Researcher: The target is a thioredoxin from Robertkochia, possibly just one domain of it: MNSVEGILFSGKNCGICTALKPKLSEVMNTYPGIDYRVVIAEEDPALAASHTVFNVPVLLILAEGREFRRYHGAFSLNEVKNDIDRLLSLMGD

The starting nanobody is: QVQLQESGGGLVQAGGSLRLSCAASGITFSDNIVAWYRQTPGKQRERIAIIRLSGKIEYVDSVKGRFTISRDDAKNTMYLQMNSLIPEDTAVYYCNLFRIYVGDAEAFWGRGTQVTVSS

How does it sit?

Modeller: Every structure here is predicted, and each binding outcome comes from assessing those modelled interfaces, with nothing measured. Numbering is sequential along each chain.

The binder's Ile33, Arg52 and Leu53 gather around target Glu64. Arg52 forms salt bridges to Glu64 and to target Asp93, which also pairs with framework Arg47. The backbone of binder Asp31 hydrogen-bonds to target Arg66.

In CDR3, Phe98 rests against the target's helical Leu90 and Met91, and Ile100 against strand residues Ala63 and Arg66. Gly103 pairs backbones with target Phe68, Ala105 lies against that same residue, and Asp104 bridges to target Arg86. This design is the reference until a mutant surpasses it.

Researcher: With lysine in place of the binder's Arg52, would predicted binding stay the same?

Modeller: No, it would fall sharply. Arg52 bridges target Glu64 and Asp93, and the mutant has no reliable pose. Lysine keeps the charge, but its single amino group probably cannot span two carboxylates as arginine's broad guanidinium does.

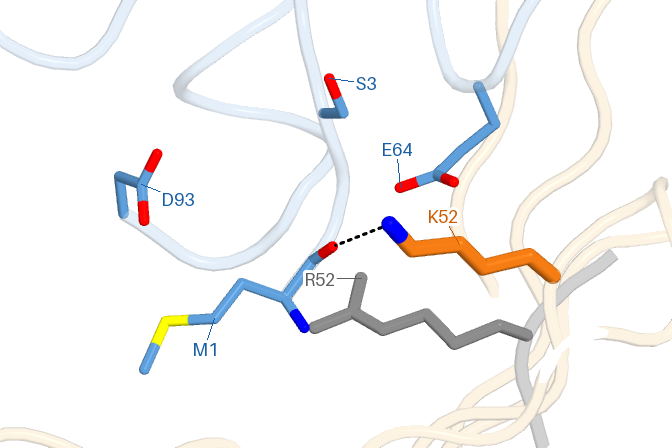
Lysine in place of Arg52 near target Glu64 and Asp93, with the old side chain gray, the new one orange and target residues blue. Only one of the repeated predictions is pictured each time, with dashes for its possible hydrogen bonds; the text counts only contacts that most of the models share.

Researcher: Is predicted binding preserved, improved or reduced with asparagine in place of Ile33 and threonine in place of Val102?

Modeller: Preserved, so the reference stays. Asn33 lies against target Glu64 as isoleucine does, and binder Ile100 now touches it too. Position 102 only grazes target Glu67 and Phe68 either way. Neither site seems to need a hydrophobic side chain.

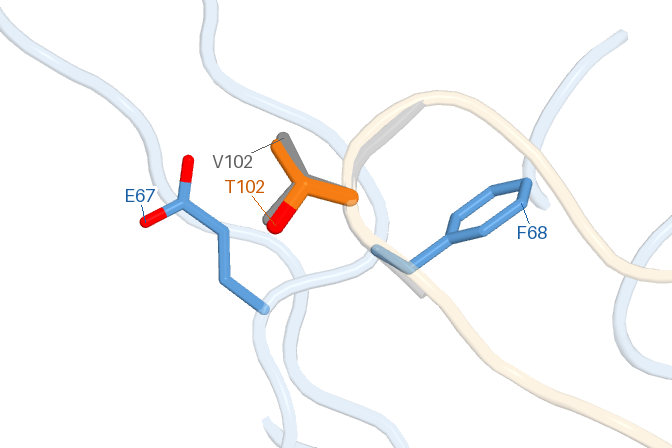
Threonine in place of Val102, beside target Glu67 and Phe68.

Researcher: Do asparagine in place of Val102 and tryptophan in place of Ala105 make a stronger or weaker predicted binder?

Modeller: A much weaker one, with no dependable placement. Val102 contributes little contact, whereas Ala105 sits against target Phe68 and hydrogen-bonds to Arg86 through its backbone. Tryptophan may crowd that spot, though the two replacements cannot be separated.

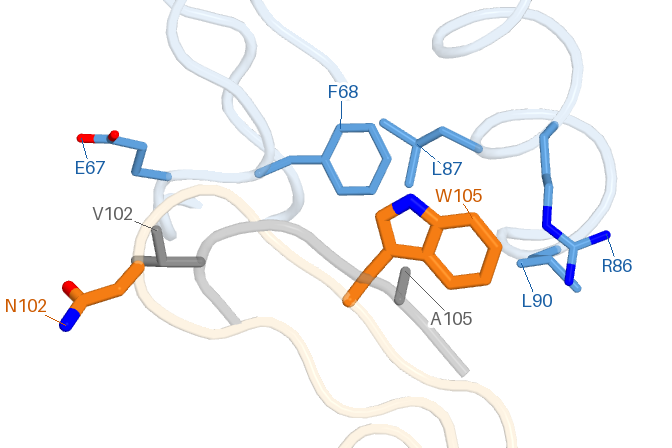
Tryptophan in place of Ala105 and asparagine in place of Val102, with target Glu67, Phe68 and Arg86.

Researcher: What happens with lysine in place of Arg52 plus threonine in place of Ile100?

Modeller: Predicted binding deteriorates badly, and the pose becomes uncertain. Threonine offers less nonpolar surface for target Ala63 and Arg66, but Lys52 alone already causes a large loss, so threonine's effect is hidden.

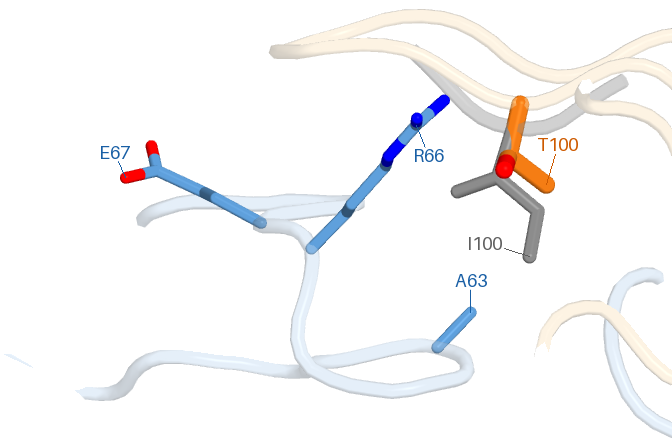
Threonine in place of Ile100, near target Ala63 and Arg66.

Researcher: Is a mutant with isoleucine in place of both Leu53 and Gly103 likely to gain or lose affinity?

Modeller: Likely to lose a great deal; no convincing complex emerges. Leu53 contacts target Glu64 and Arg66, while Gly103 pairs with the backbone of Phe68. A branched side chain at 103 could obstruct that close approach, although either replacement may contribute.

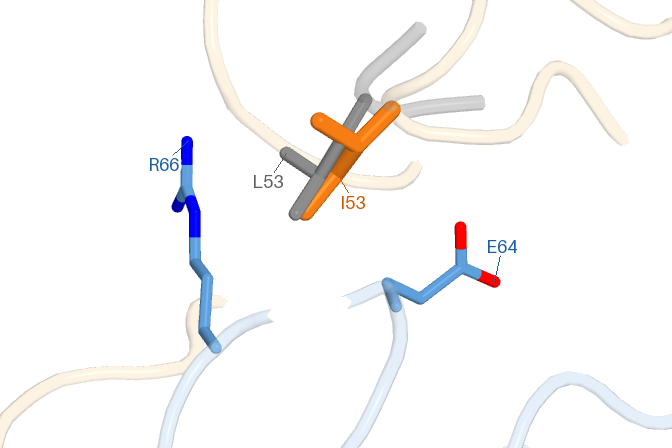
Isoleucine in place of Leu53, beside target Glu64 and Arg66.

Researcher: Would predicted binding hold with leucine in place of Gly103 and arginine in place of Ala105?

Modeller: No, it would drop steeply, leaving no trustworthy pose. Both original residues are small and meet target Phe68. Added bulk plausibly prevents that fit, and Arg105 would bring positive charge near target Arg86.

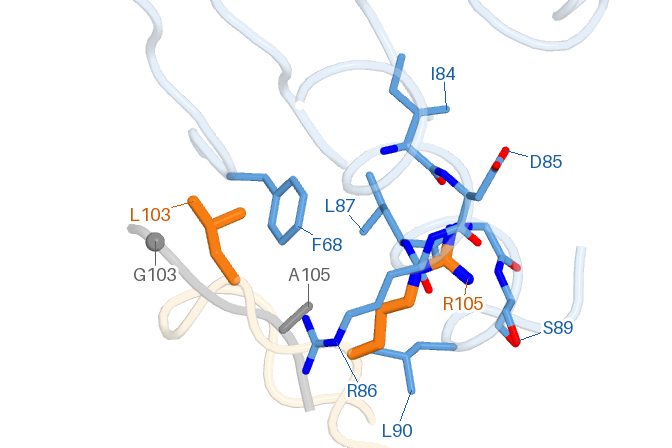
Leucine in place of Gly103 and arginine in place of Ala105, overlaid on the reference pose near target Phe68 and Arg86.

Researcher: Do lysine in place of Arg52 and tyrosine in place of Leu53 preserve, improve or reduce predicted binding?

Modeller: They reduce it greatly. Both replacements alter residues holding target Glu64, and the docking becomes unreliable. Lys52 suffices to explain that, so we learn little about tyrosine.

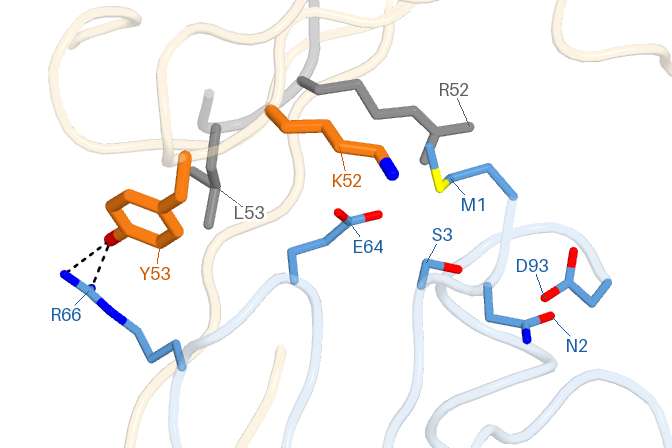
Lysine in place of Arg52 and tyrosine in place of Leu53, with target Glu64, Arg66 and Asp93.

Researcher: Is the predicted binder stronger or weaker with threonine in place of Ile33 and glycine in place of Ala105?

Modeller: Neither; it is about equivalent, and the reference stands. Thr33 trades nonpolar contact with target Glu64 for a hydrogen bond. Gly105 only brushes target Phe68, Arg86 and Leu90, and binder Ile100 loses its backbone bond to Arg66. The gain and losses may offset each other.

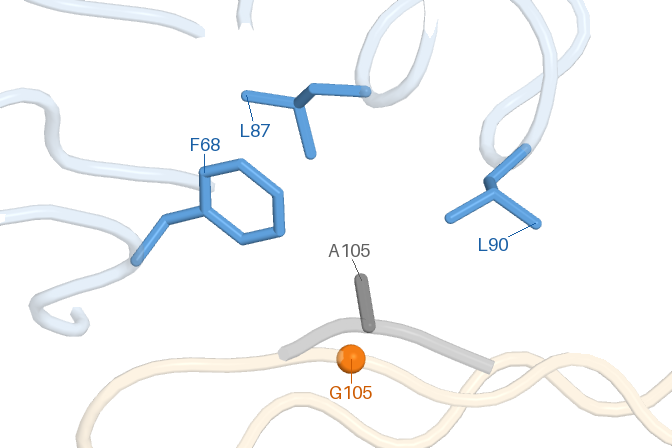
Glycine in place of Ala105, near target Phe68, Leu87 and Leu90.

Researcher: What happens with valine in place of Leu53 and tryptophan in place of Glu58?

Modeller: Predicted binding deteriorates severely, with no settled pose. Valine shortens a side chain touching target Glu64 and Arg66, while tryptophan swaps charge for bulk at a position that scarcely reaches target Met1. These contacts do not reveal which matters.

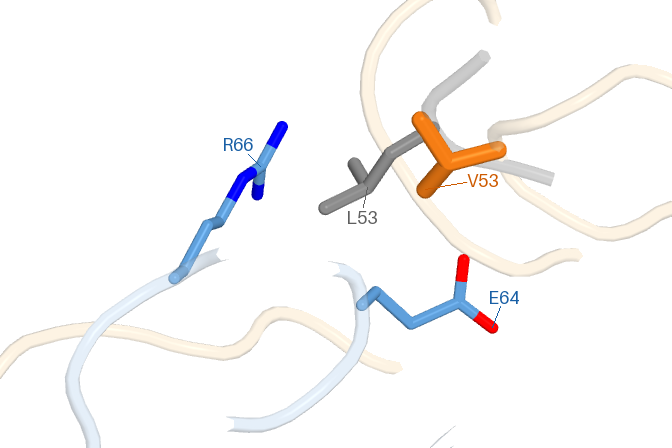
Valine in place of Leu53, beside target Glu64 and Arg66.

Researcher: Should we expect affinity to rise or fall with glutamate in place of Ile100 and phenylalanine in place of Glu106?

Modeller: To fall a long way, and the binder cannot be placed reliably. Glu106 hardly meets target Leu90, but Ile100 nestles against Ala63 and Arg66. A carboxylate there, close to target Glu64, may be costly, though phenylalanine could share the blame.

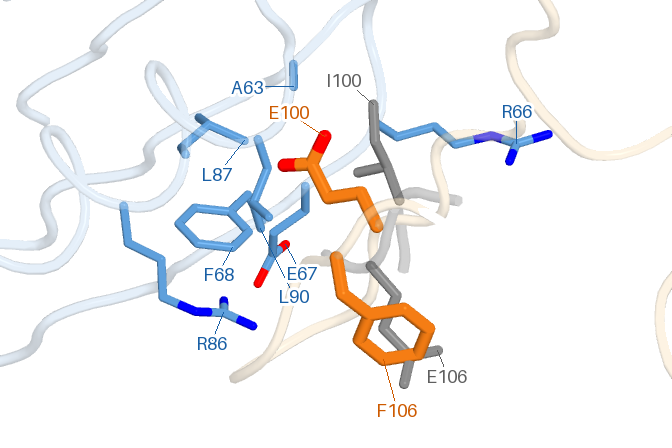
Glutamate in place of Ile100 and phenylalanine in place of Glu106, overlaid on the reference pose near target Ala63, Arg66 and Leu90.

Researcher: With tyrosine in place of Phe98 and tryptophan in place of Tyr101, would predicted binding be unchanged?

Modeller: No, it would decrease, and the pose is doubtful. Tyrosine adds a hydroxyl where Phe98 meets the target's nonpolar Leu90 and Met91, perhaps a poor match. Tyr101 only skims target Glu67 and Phe68, but a larger ring there could also interfere.

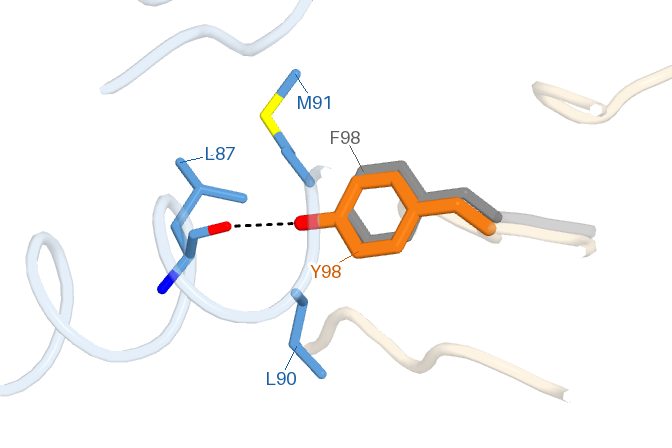
Tyrosine in place of Phe98, near target Leu87, Leu90 and Met91.

Researcher: Is predicted binding preserved, improved or reduced with tyrosine in place of Leu53 and arginine in place of Tyr101?

Modeller: Reduced, again without a clear pose. A ring may fit poorly where Leu53 meets target Glu64 and Arg66, but the charge added at 101 clouds that reading.

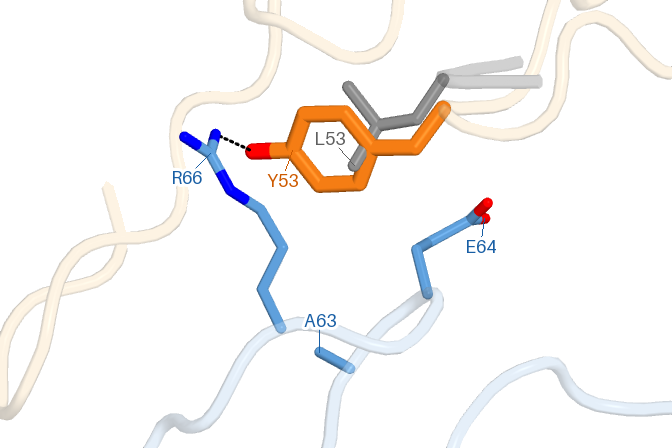
Tyrosine in place of Leu53, with target Ala63, Glu64 and Arg66.

Researcher: Do asparagine in place of Ile33 and valine in place of Phe98 give a stronger or weaker predicted binder?

Modeller: A stronger one, which becomes the reference. Asn33 now hydrogen-bonds to target Glu64, and Val98 gives up Leu90 but keeps Met91. Binder Ile100 also reaches Met91, and Arg47 bonds to the backbone of target Gly92. The smaller valine may let the surfaces settle together. The earlier Asn33 mutant comes out level, which points toward valine or the combination.

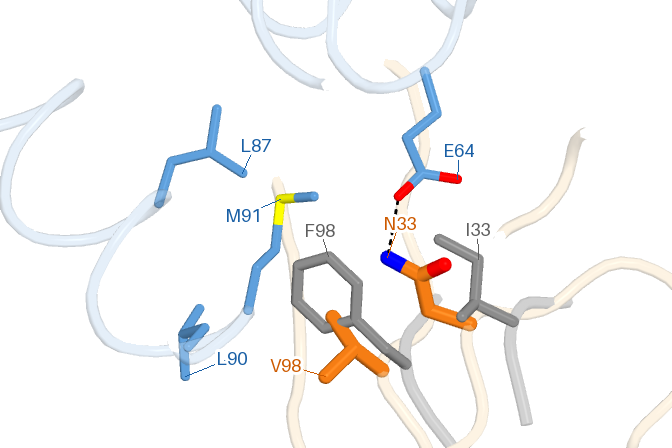
Valine in place of Phe98 and asparagine in place of Ile33, with target Glu64, Leu90 and Met91.

Researcher: What follows from valine in place of Ile100 and asparagine in place of Asp104?

Modeller: Predicted binding deteriorates. Val100 keeps target Ala63 and picks up Phe68, but loses Met91 and the backbone bond to Arg66. Neutral Asn104 makes a hydrogen bond to target Arg86 where aspartate forms a salt bridge. Either loss could account for the decline.

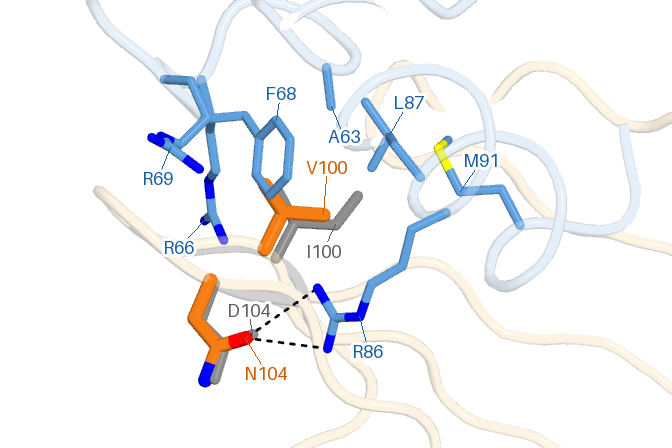
Valine in place of Ile100 and asparagine in place of Asp104, with target Ala63, Arg66, Phe68, Arg86 and Met91.

Researcher: Are lysine in place of Tyr101 and arginine in place of Ala107 likely to raise or lower affinity?

Modeller: Likely to lower it. Lys101 stays peripheral. Unlike alanine, Arg107 lies firmly against target Leu90 and bonds to its backbone, and binder Val102 gains a backbone bond to Glu67. However, Asp104 loses its salt bridge to target Arg86, which may outweigh those additions.

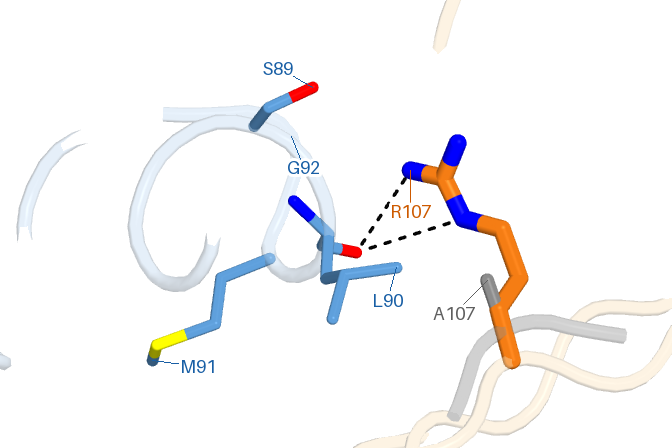
Arginine in place of Ala107, near target Leu90 and Met91.

Researcher: If lysine in place of Arg52 were the only difference from the current reference, would predicted binding stay the same?

Modeller: No, it would again fall sharply, with no credible pose. Even with Asn33 present to bond to target Glu64, arginine's double bridge to Glu64 and Asp93 appears necessary.

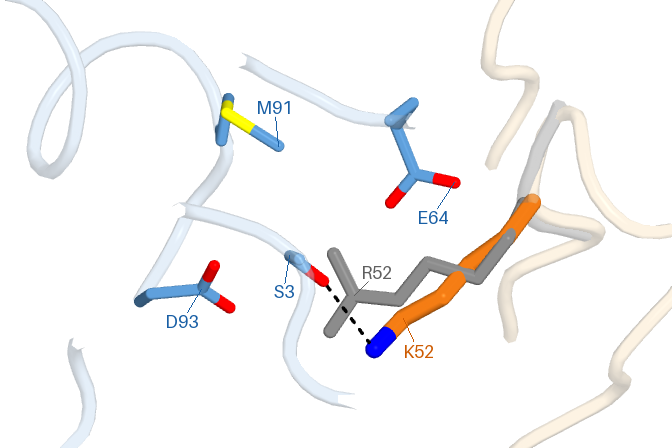
Lysine in place of Arg52, with target Ser3, Glu64 and Asp93.

Researcher: Do valine in place of Leu53 and phenylalanine in place of Tyr101 preserve, improve or reduce predicted binding?

Modeller: They improve it, and both carry into the new reference. Val53 still contacts target Glu64 and Arg66, though without the backbone bond to Glu64, and Phe101 remains marginal. Binder Asn33 and Ile100 now press against Glu64, and Arg52 bonds to target Ser3, suggesting a snugger fit. Neither replacement can take sole credit. Valine's earlier poor showing may reflect Trp58 or the different background.

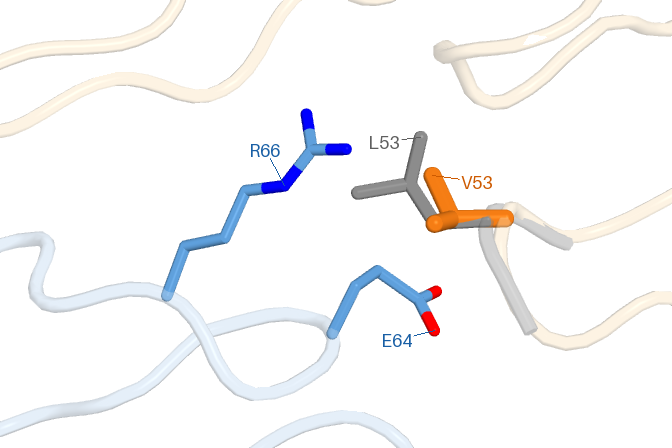
Valine in place of Leu53, next to target Glu64 and Arg66.

Researcher: Does proline in place of Val102 make a stronger or weaker predicted binder?

Modeller: A stronger one, and it becomes the reference. The contacts do not explain why. Proline, like valine, only grazes target Glu67 and Phe68, while Arg52 loses its bond to Ser3 and Ile100 loses both Met91 and its backbone bond to Arg66. Proline may stiffen CDR3 in a favorable shape.

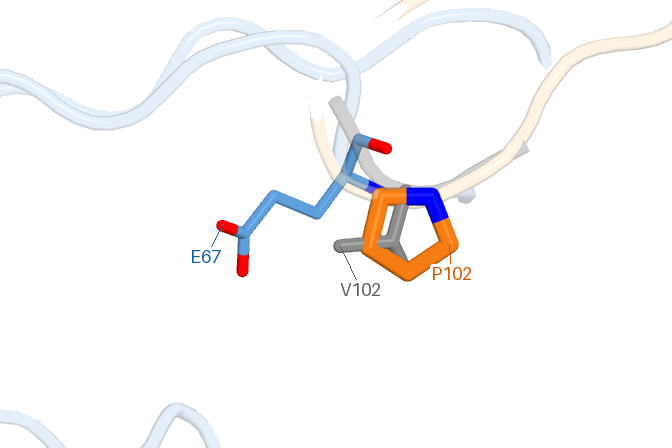
Proline in place of Val102, beside target Glu67.

Researcher: Which design is best overall?

Modeller: That mutant, carrying Asn33, Val53, Val98, Phe101 and Pro102. Its modelled interface is confident, and its predicted binding far exceeds the starting design's: QVQLQESGGGLVQAGGSLRLSCAASGITFSDNNVAWYRQTPGKQRERIAIIRVSGKIEYVDSVKGRFTISRDDAKNTMYLQMNSLIPEDTAVYYCNLVRIFPGDAEAFWGRGTQVTVSS

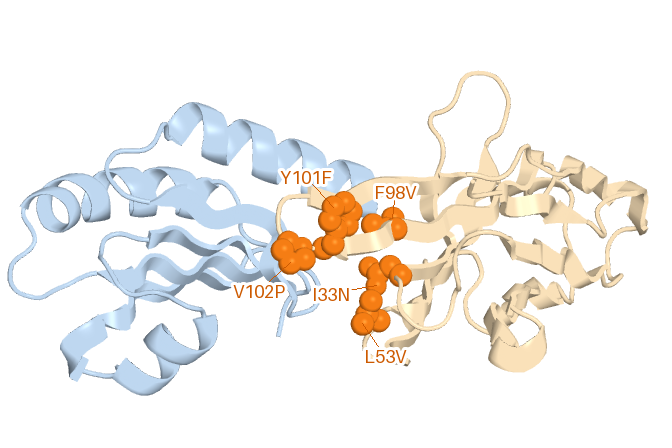
The final complex, with the target pale blue, the binder pale orange and side chains that differ from the start as orange spheres.

Researcher: What does this target want from a binder?

Modeller: The predictions favor complementary charge at two sites. The target's Glu64 and Asp93 call for arginine at binder position 52, supported by Arg47 at Asp93 and Asn33 bonding to Glu64. Its basic residues suit aspartates: in the final model Asp104 bridges Arg69 and Arg86, and Asp31 bridges Arg66.

Around these, they favor modest aliphatic side chains: Val53 and Ile100 against target Glu64 and Arg66, and Val98 against Met91. Small residues at 103 and 105 seem to let CDR3 pair with the backbone of target Phe68, with proline preferred at 102.

The clearest thing to avoid is lysine at 52. Paired replacements also caution, less certainly, against bulk at 103 or 105, tyrosine at 53 or 98, a shorter or charged residue at 100, positive charge at 101, and anything that breaks the salt bridge from Asp104 to target Arg86.